# Designing a nanobody against Arabidopsis GEK1

The target is D-aminoacyl-tRNA deacylase (GEK1) from *Arabidopsis thaliana*.

Target sequence: MVTLIVATTADPASINPAAALLAMPGWTAGPILPPDIKSFSNKQTRVIQHDRSIVKEDDLDLRWEEATGEVVDEVIFLSRHTAVSNRPALTVHPIGVLHLKDGESPPQGGKPGWAALPSTRIGPWFRLLKKMAEAHGLVPEFEITLEATHHGPITNKPTMFLEIGSTEEYWKRQDAAQVMALLMWEGLGLGGSEEVGKWKSETGKRKVLLGIGGGHYAPRHMDIALKDDIWVGHLLSGYSLPMEDPTQTKTTPGENYIGGNWRQSIKAAFEATKASFPGGEILAHLDHKSFKGWQKKAITEFLAEESINVGKPNDFT

Starting nanobody, numbered sequentially along the chain: QWQLVESGGGLVQAGGSLRLSCTASGFTFSDYAMGWYRQTAGNEREWVAFISSGGSTTYADSVKGRFTISRDNAKNTVYLQMNSLKPEDTAVYYCAATEVYSDYGETYYDYWGQGTPVTVSS

Computed backbone of the complex, before any changes:
Amino acid sequence: MVTLIVATTADPASINPAAALLAMPGWTAGPILPPDIKSFSNKQTRVIQHDRSIVKEDDLDLRWEEATGEVVDEVIFLSRHTAVSNRPALTVHPIGVLHLKDGESPPQGGKPGWAALPSTRIGPWFRLLKKMAEAHGLVPEFEITLEATHHGPITNKPTMFLEIGSTEEYWKRQDAAQVMALLMWEGLGLGGSEEVGKWKSETGKRKVLLGIGGGHYAPRHMDIALKDDIWVGHLLSGYSLPMEDPTQTKTTPGENYIGGNWRQSIKAAFEATKASFPGGEILAHLDHKSFKGWQKKAITEFLAEESINVGKPNDFT
Amino acid sequence: QWQLVESGGGLVQAGGSLRLSCTASGFTFSDYAMGWYRQTAGNEREWVAFISSGGSTTYADSVKGRFTISRDNAKNTVYLQMNSLKPEDTAVYYCAATEVYSDYGETYYDYWGQGTPVTVSS
Repeated sequence: MVTLIVATTADPASINPAAALLAMPGWTAGPILPPDIKSFSNKQTRVIQHDRSIVKEDDLDLRWEEATGEVVDEVIFLSRHTAVSNRPALTVHPIGVLHLKDGESPPQGGKPGWAALPSTRIGPWFRLLKKMAEAHGLVPEFEITLEATHHGPITNKPTMFLEIGSTEEYWKRQDAAQVMALLMWEGLGLGGSEEVGKWKSETGKRKVLLGIGGGHYAPRHMDIALKDDIWVGHLLSGYSLPMEDPTQTKTTPGENYIGGNWRQSIKAAFEATKASFPGGEILAHLDHKSFKGWQKKAITEFLAEESINVGKPNDFT
Repeated sequence: QWQLVESGGGLVQAGGSLRLSCTASGFTFSDYAMGWYRQTAGNEREWVAFISSGGSTTYADSVKGRFTISRDNAKNTVYLQMNSLKPEDTAVYYCAATEVYSDYGETYYDYWGQGTPVTVSS
């Protein structure tokens, strides 16, 4: 079983960290993945480099297995990040497209209503990245942050994105690329140390964060993710929880109906999180300040109906 | 608690003008890009205008040359100046805020206002 790292030559924030990782010891040339995708191998890690949009090359895990016979255990994408503020950032996030309805075409890949299996490494590697960025002098210039669940591509195994942002000059920063490569080197144990963030089925109950609400960068969930030994699943920002205002829809008396895809979004994110963390204790953490009263009531009632446990910050220990 | 509160809607004659305002609180407004959307009964929301945190603007073809989006970061307010109004501009107008500006062509809005109705009579 192998870890598949995916880079694209179309993006300096993707190819530069991949090149920095490949410059470290132990890499050998691997097979060519159809149609002409180069690969490299080191222990149980595989790096592939394609030349298309990182968010639109679907099913690379299954395509690797078909071409090589090796089962992919997880997928890590290397990508650029673009921010409204243009602030430099190093980011980690799960993927999915929960804001779109059936029949809509997602411009950034994936498929409507879908959440990928989240990588178990999101929480532990976020904390490790923060330490490494600080140790290498990238803080405070670069903000080290999680992002809420968004975009594609389609994957079938636990997935995360590692990103450098937020403008072209920062996408090209070689010191940031080196820190991302060091994160992967140490996190995957390629230098001989113990790897970071692998979920073991015999581990028993560990706390797994399911984030509900908040903004894209600064969900209140990040304070929880910084705590030791906290695992991170999906993080649903407000845009992943489309809720129709009940004063805008005419409903029959006695019907407890709030329209929009928010129920399906929560359910999809919860089921994907549960699948990535067998035996884990999943706790939904609500960013209460991001909801109007009618939204919070509806979400809280739905979580109870689905037997999804709610956690306050102090429950994550 | 965040808020986006639109105001300035109402009834106006065709050819007239309105200025919509959207006042934000509960987040750092200057870090956000802002958009205006509109919705008629039974239809999906239609994008109207966008302004980045740095002040760069874009517009839907249907309103180009007639509508102007602007912002005042000191007042945490985004504006939509609507000139040469047509009956087709009748809709509920919503403001929205985002921290994410994807060059992949999709914008993920974190916050939406409640809407302000605009009616343009013929």

All structures and outcomes here are computed predictions, plausible but untested by experiment.

## 1. E106Y

What does E106Y, in the binder's CDR3 loop, do to the starting design?

Predicted binding stays about the same. Tyrosine preserves the glutamate's hydrogen bond to target His99 and trades packing against Pro107 for packing against His99 and Gln108, apparently an even exchange. The starting design remains the baseline.

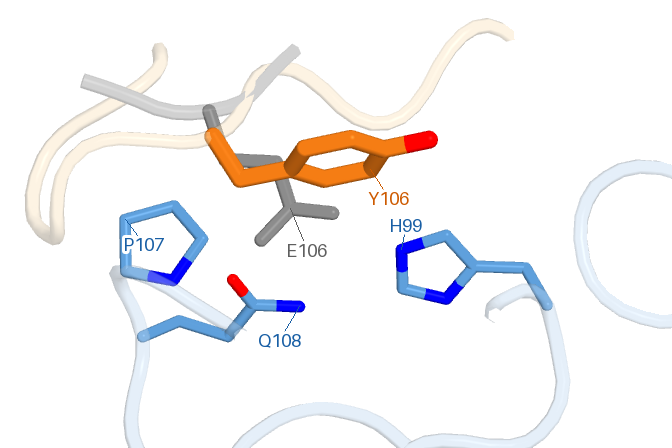
E106Y, with the old side chain in gray, the new one in orange, and target His99, Pro107 and Gln108 in blue. In every panel, a dashed line is a polar contact in that particular model; the description keeps to bonds found in a majority of the models.

## 2. E99Y/Y108W

How do two larger CDR3 side chains, E99Y/Y108W, fare?

They are predicted to impair binding and are dropped. In the baseline, binder Glu99 makes a backbone hydrogen bond with target Val84 and rests against Tyr217. Binder Tyr108 sits among target His99, Gln108, His150 and Tyr239. The extra bulk may not fit, but the candidate cannot be placed reliably, and neither substitution can be blamed alone.

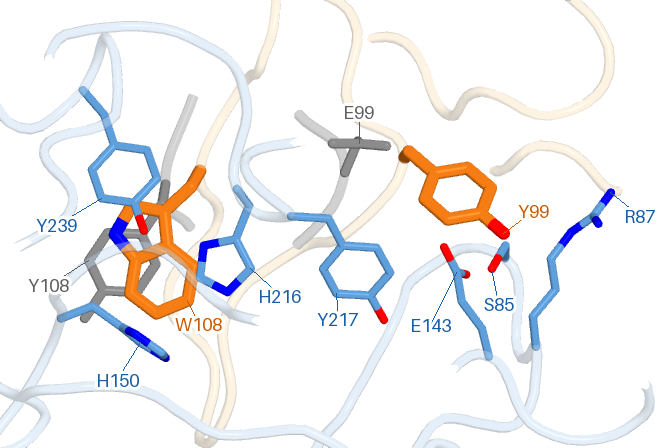
E99Y/Y108W, with target residues including His150, Tyr217 and Tyr239.

## 3. Q1E/S102D

What follows when Q1E/S102D adds negative charge to the framework and CDR3?

The prediction is roughly a tie, so the baseline stands. Binder Gln1 originally grazes target Lys289, Phe291 and Lys292, while binder Ser102 hydrogen-bonds to target Gln108. The new arrangement is too uncertain to interpret.

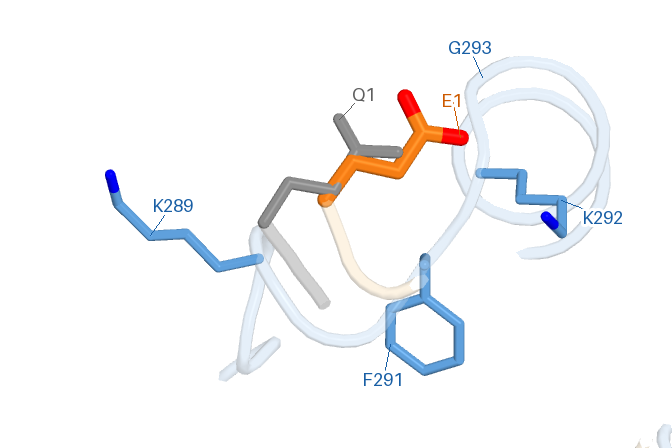
Q1E, with target Lys289, Phe291, Lys292 and Gly293.

## 4. V100Y

What happens when V100Y puts another aromatic ring in CDR3?

It is predicted to improve binding and becomes the baseline. Valine lies against target His216 and Tyr217, whereas tyrosine contacts His81, His150 and His216 and hydrogen-bonds to His150. A longer ring with a polar tip probably suits this histidine cluster, which offers both flat surfaces and hydrogen-bond partners.

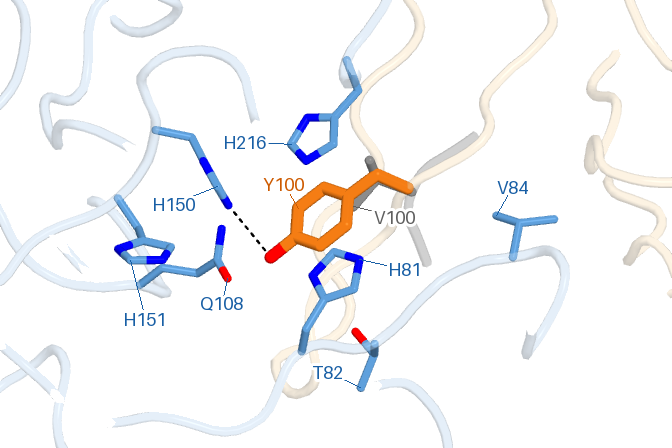
V100Y, with target residues including His81, His150 and His216.

## 5. Y108Q

How does the design respond to Y108Q in CDR3?

This candidate comes out far behind in the prediction and is discarded. Binder Tyr108 rests against target His99 and Tyr239 and hydrogen-bonds to Gln108. Glutamine can form hydrogen bonds but lacks the ring's broad face. Lost packing is a likely cause, though there is no dependable structure to confirm it.

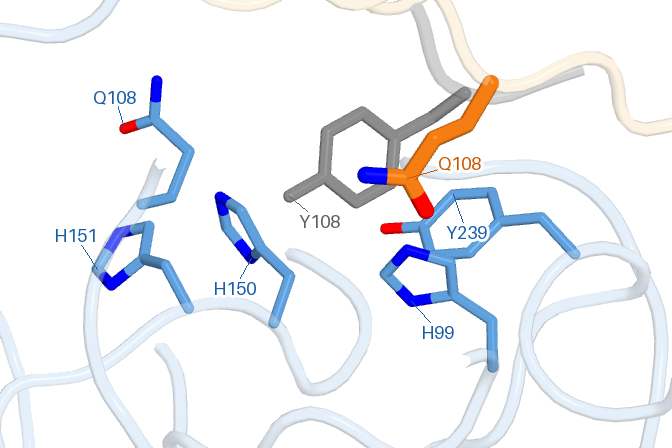
Y108Q, with target residues including His99, Gln108 and Tyr239.

## 6. Y104S

What is the effect of shortening a CDR3 side chain with Y104S?

Little change in binding is expected, and the baseline stays. Tyrosine hydrogen-bonds to target Ser53 and touches Val55, Pro107 and Gln108. Serine offers only a hydrogen bond to target Gln108, so this ring appears dispensable despite its contacts.

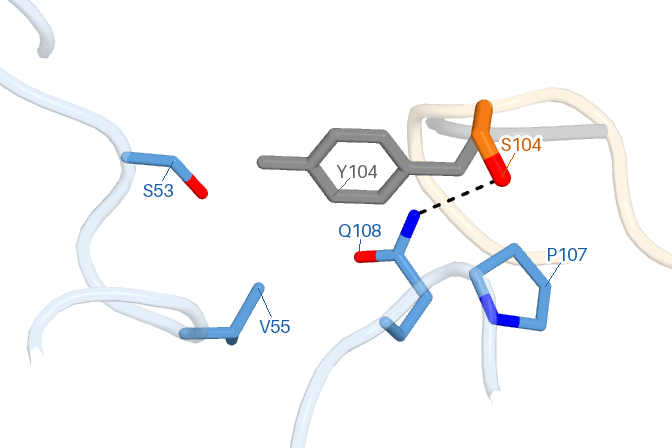
Y104S, with target Ser53, Val55, Pro107 and Gln108.

## 7. D103E/Y104S/E106Y

Where does the CDR3 combination D103E/Y104S/E106Y land?

It finishes about level in the prediction and is not kept. Binder Glu103 retains the salt bridge to target Arg80 and adds contact with Thr82. Binder Tyr106 preserves the contacts with target His99 and Pro107. Binder Ser104 gives up the ring's packing, however, and binder Tyr100 loses its hydrogen bond to target His150. Gains and losses may cancel.

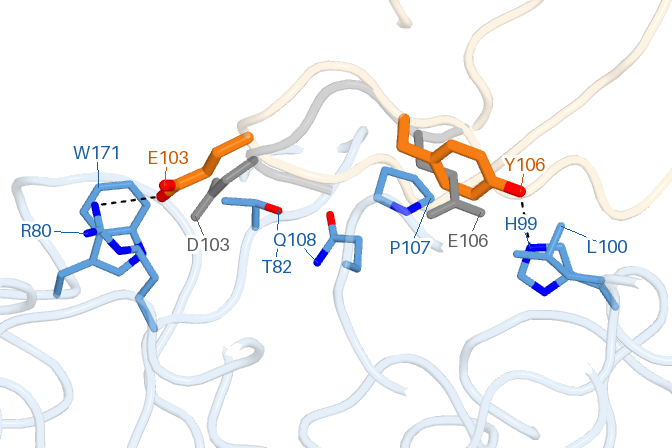
D103E and E106Y, with target residues including Arg80, Thr82, His99 and Pro107.

## 8. S102D

What does S102D do on its own?

It is expected to hurt slightly, leaving the baseline in place. Serine and aspartate both touch and hydrogen-bond to target Gln108, so the local contacts do not explain the result. Nearby, binder Tyr104 loses its hold on target Ser53 and Val55, which may contribute.

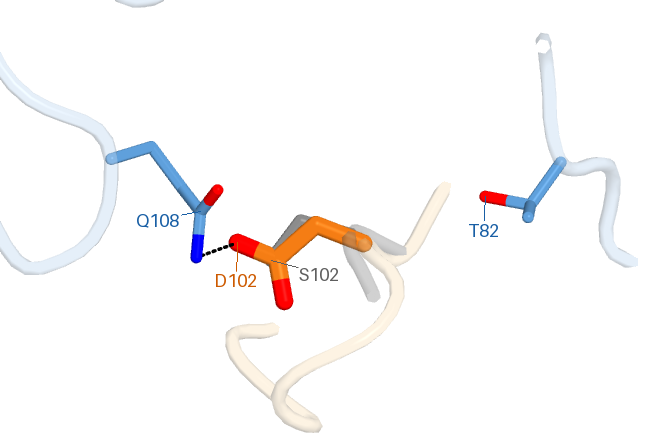
S102D, with target Thr82 and Gln108.

## 9. S102D/E106Y

How does the pair S102D/E106Y compare with the baseline?

The pair comes out ahead in the prediction, and both substitutions are carried forward. Binder Tyr106 keeps the hydrogen bond and packing with target His99, while exchanging Pro107 for Leu100 and Gln108. Binder Asp102 loses serine's hydrogen bond and only brushes target Thr82 and Gln108.

Separately, S102D falls slightly behind and E106Y is neutral on the starting design. The benefit therefore seems to depend on context, perhaps a loop adjustment that lets the ring reach the target's nonpolar Leu100.

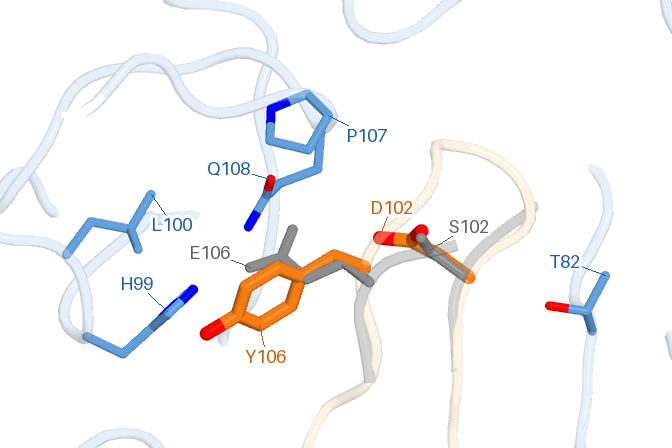
S102D/E106Y, with target Thr82, His99, Leu100, Pro107 and Gln108.

## 10. Y108M/Y109F/Y111Q

What comes of replacing three CDR3 tyrosines through Y108M/Y109F/Y111Q?

The set is predicted to impair binding and is rejected. Binder Met108 touches target His99 and Tyr239 but lacks tyrosine's hydrogen bond to Gln108 and contact with His150. Binder position 109 remains peripheral, and Gln111 gains contact with target Ser290. A cost from losing binder Tyr108 would fit candidate 5, although it is not isolated here.

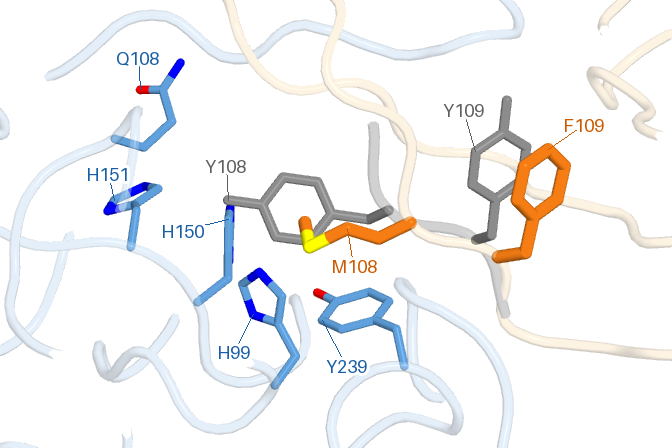
Y108M and Y109F, with target residues including His99, His150 and Tyr239.

## 11. F50A/Y101I/D103E/Y104S

How does F50A/Y101I/D103E/Y104S, spanning CDR2 and CDR3, perform?

It is expected to help slightly, and all four substitutions enter the baseline. Binder position 50 has no stable target contact before or after. Binder Ile101 still meets target Val84 but loses a backbone hydrogen bond to Thr82. The binder's longer Glu103 keeps the salt bridge to target Arg80 and adds packing against Arg80 and Thr82. Binder Ser104 retains only target Pro107. The added packing may help, but no single substitution can be credited.

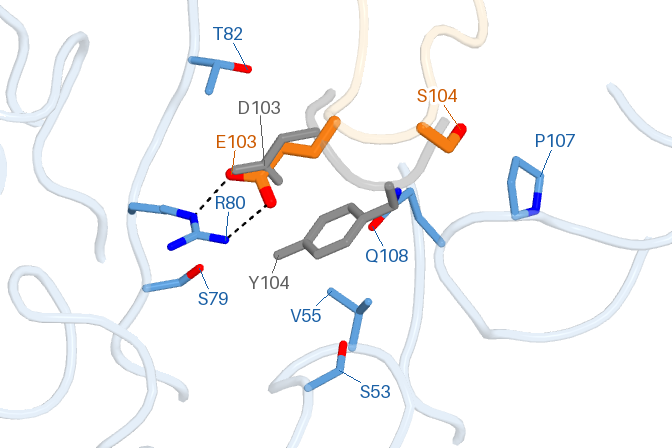
D103E and Y104S, with target residues including Arg80, Thr82 and Pro107.

## 12. Q1E/A14P

What do the framework substitutions Q1E/A14P do?

They leave predicted binding essentially unchanged and are not adopted. Binder Gln1 touches target Lys289 and hydrogen-bonds to the Phe291 backbone, while its glutamate replacement forms a salt bridge with target Lys292. Lost contacts with target Val84 may offset that pairing. Binder position 14 makes no lasting contact either way.

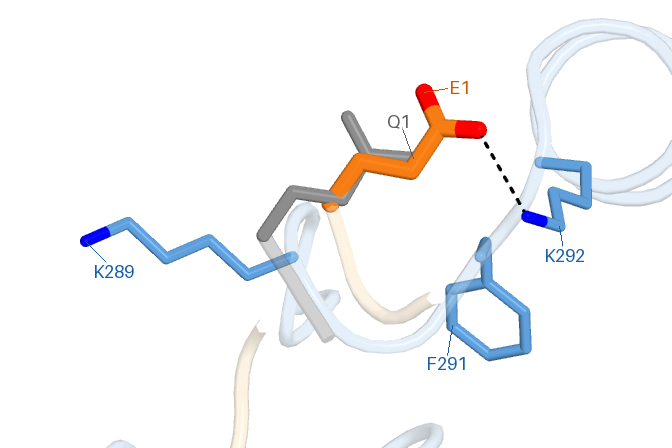
Q1E, with target Lys289, Phe291 and Lys292.

## 13. Q1E/T40A/A41P

How does the framework set Q1E/T40A/A41P fare?

The prediction is again about even, and the baseline holds. Binder Glu1 pairs with target Lys292, while binder Ala40 and Pro41 have no steady partner. Binder Glu99 again loses its backbone hydrogen bond to target Val84. A new salt bridge need not bring a net gain.

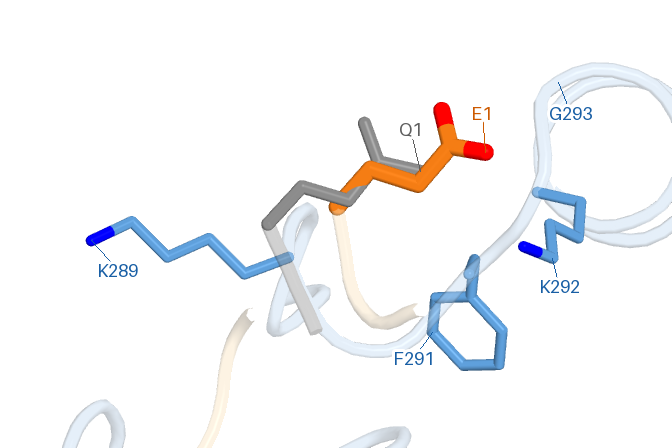
Q1E, with target Lys289, Phe291, Lys292 and Gly293.

## 14. Q1E/W2V/P87A

What results from Q1E/W2V/P87A, also in the framework?

This candidate is predicted to improve binding and becomes the baseline. Binder Glu1 still touches target Lys289 but loses the hydrogen bond to Phe291. Binder Trp2 hydrogen-bonds to the backbone of target Lys289 and Ser290 and lies against Ser290 and Lys292, whereas valine merely skims Lys289. Binder position 87 has no stable contact in either form.

Binder Tyr111 now reaches target Ser290, possibly using space the tryptophan vacates. That contact also appears in candidate 13 without a gain, so the contacts do not fully explain the result.

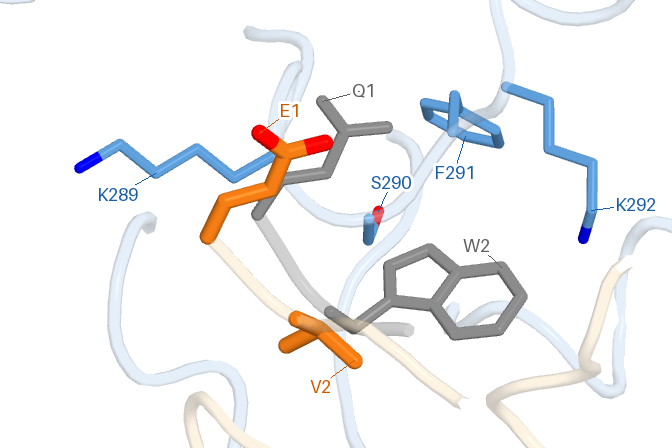
Q1E and W2V, with target Lys289, Ser290, Phe291 and Lys292.

## What GEK1 wants from a binder

Candidate 14 is the best overall, far ahead of the start in the prediction, with an interface modelled at moderate confidence. It carries Q1E/W2V/F50A/P87A/V100Y/Y101I/S102D/D103E/Y104S/E106Y.

Final sequence: EVQLVESGGGLVQAGGSLRLSCTASGFTFSDYAMGWYRQTAGNEREWVAAISSGGSTTYADSVKGRFTISRDNAKNTVYLQMNSLKAEDTAVYYCAATEYIDESGYTYYDYWGQGTPVTVSS

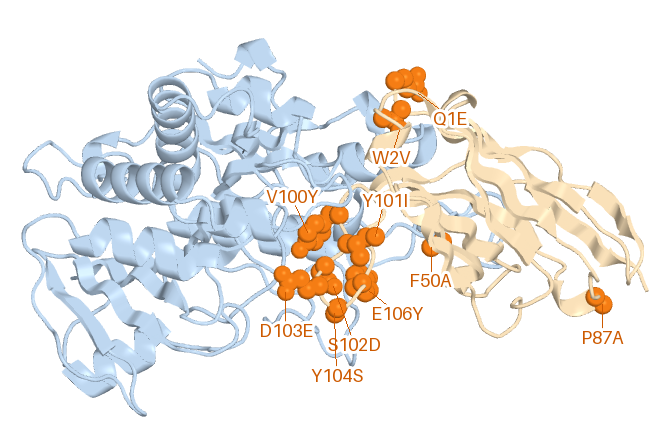
The final complex, with the target in pale blue, the binder in pale orange and side chains that differ from the start as orange spheres.

The predictions favor an interface carried by CDR3, with tyrosine at binder position 100 against target His81, His150 and His216, and at 108 against target His99 and Tyr239. They also favor binder Tyr106 when paired with Asp102. An acidic side chain at binder position 103 meets target Arg80, and a hydrophobic one at 101 covers target Val84. Binder Glu99 and Asp110 supply hydrogen bonds to the target backbone, though neither is varied alone.

Small side chains are tolerated at binder position 104 and, in combination, at 2 and 50. The predictions argue against replacing binder Tyr108, enlarging positions 99 and 108 together, introducing Asp102 alone, or relying on an N-terminal salt bridge for a gain.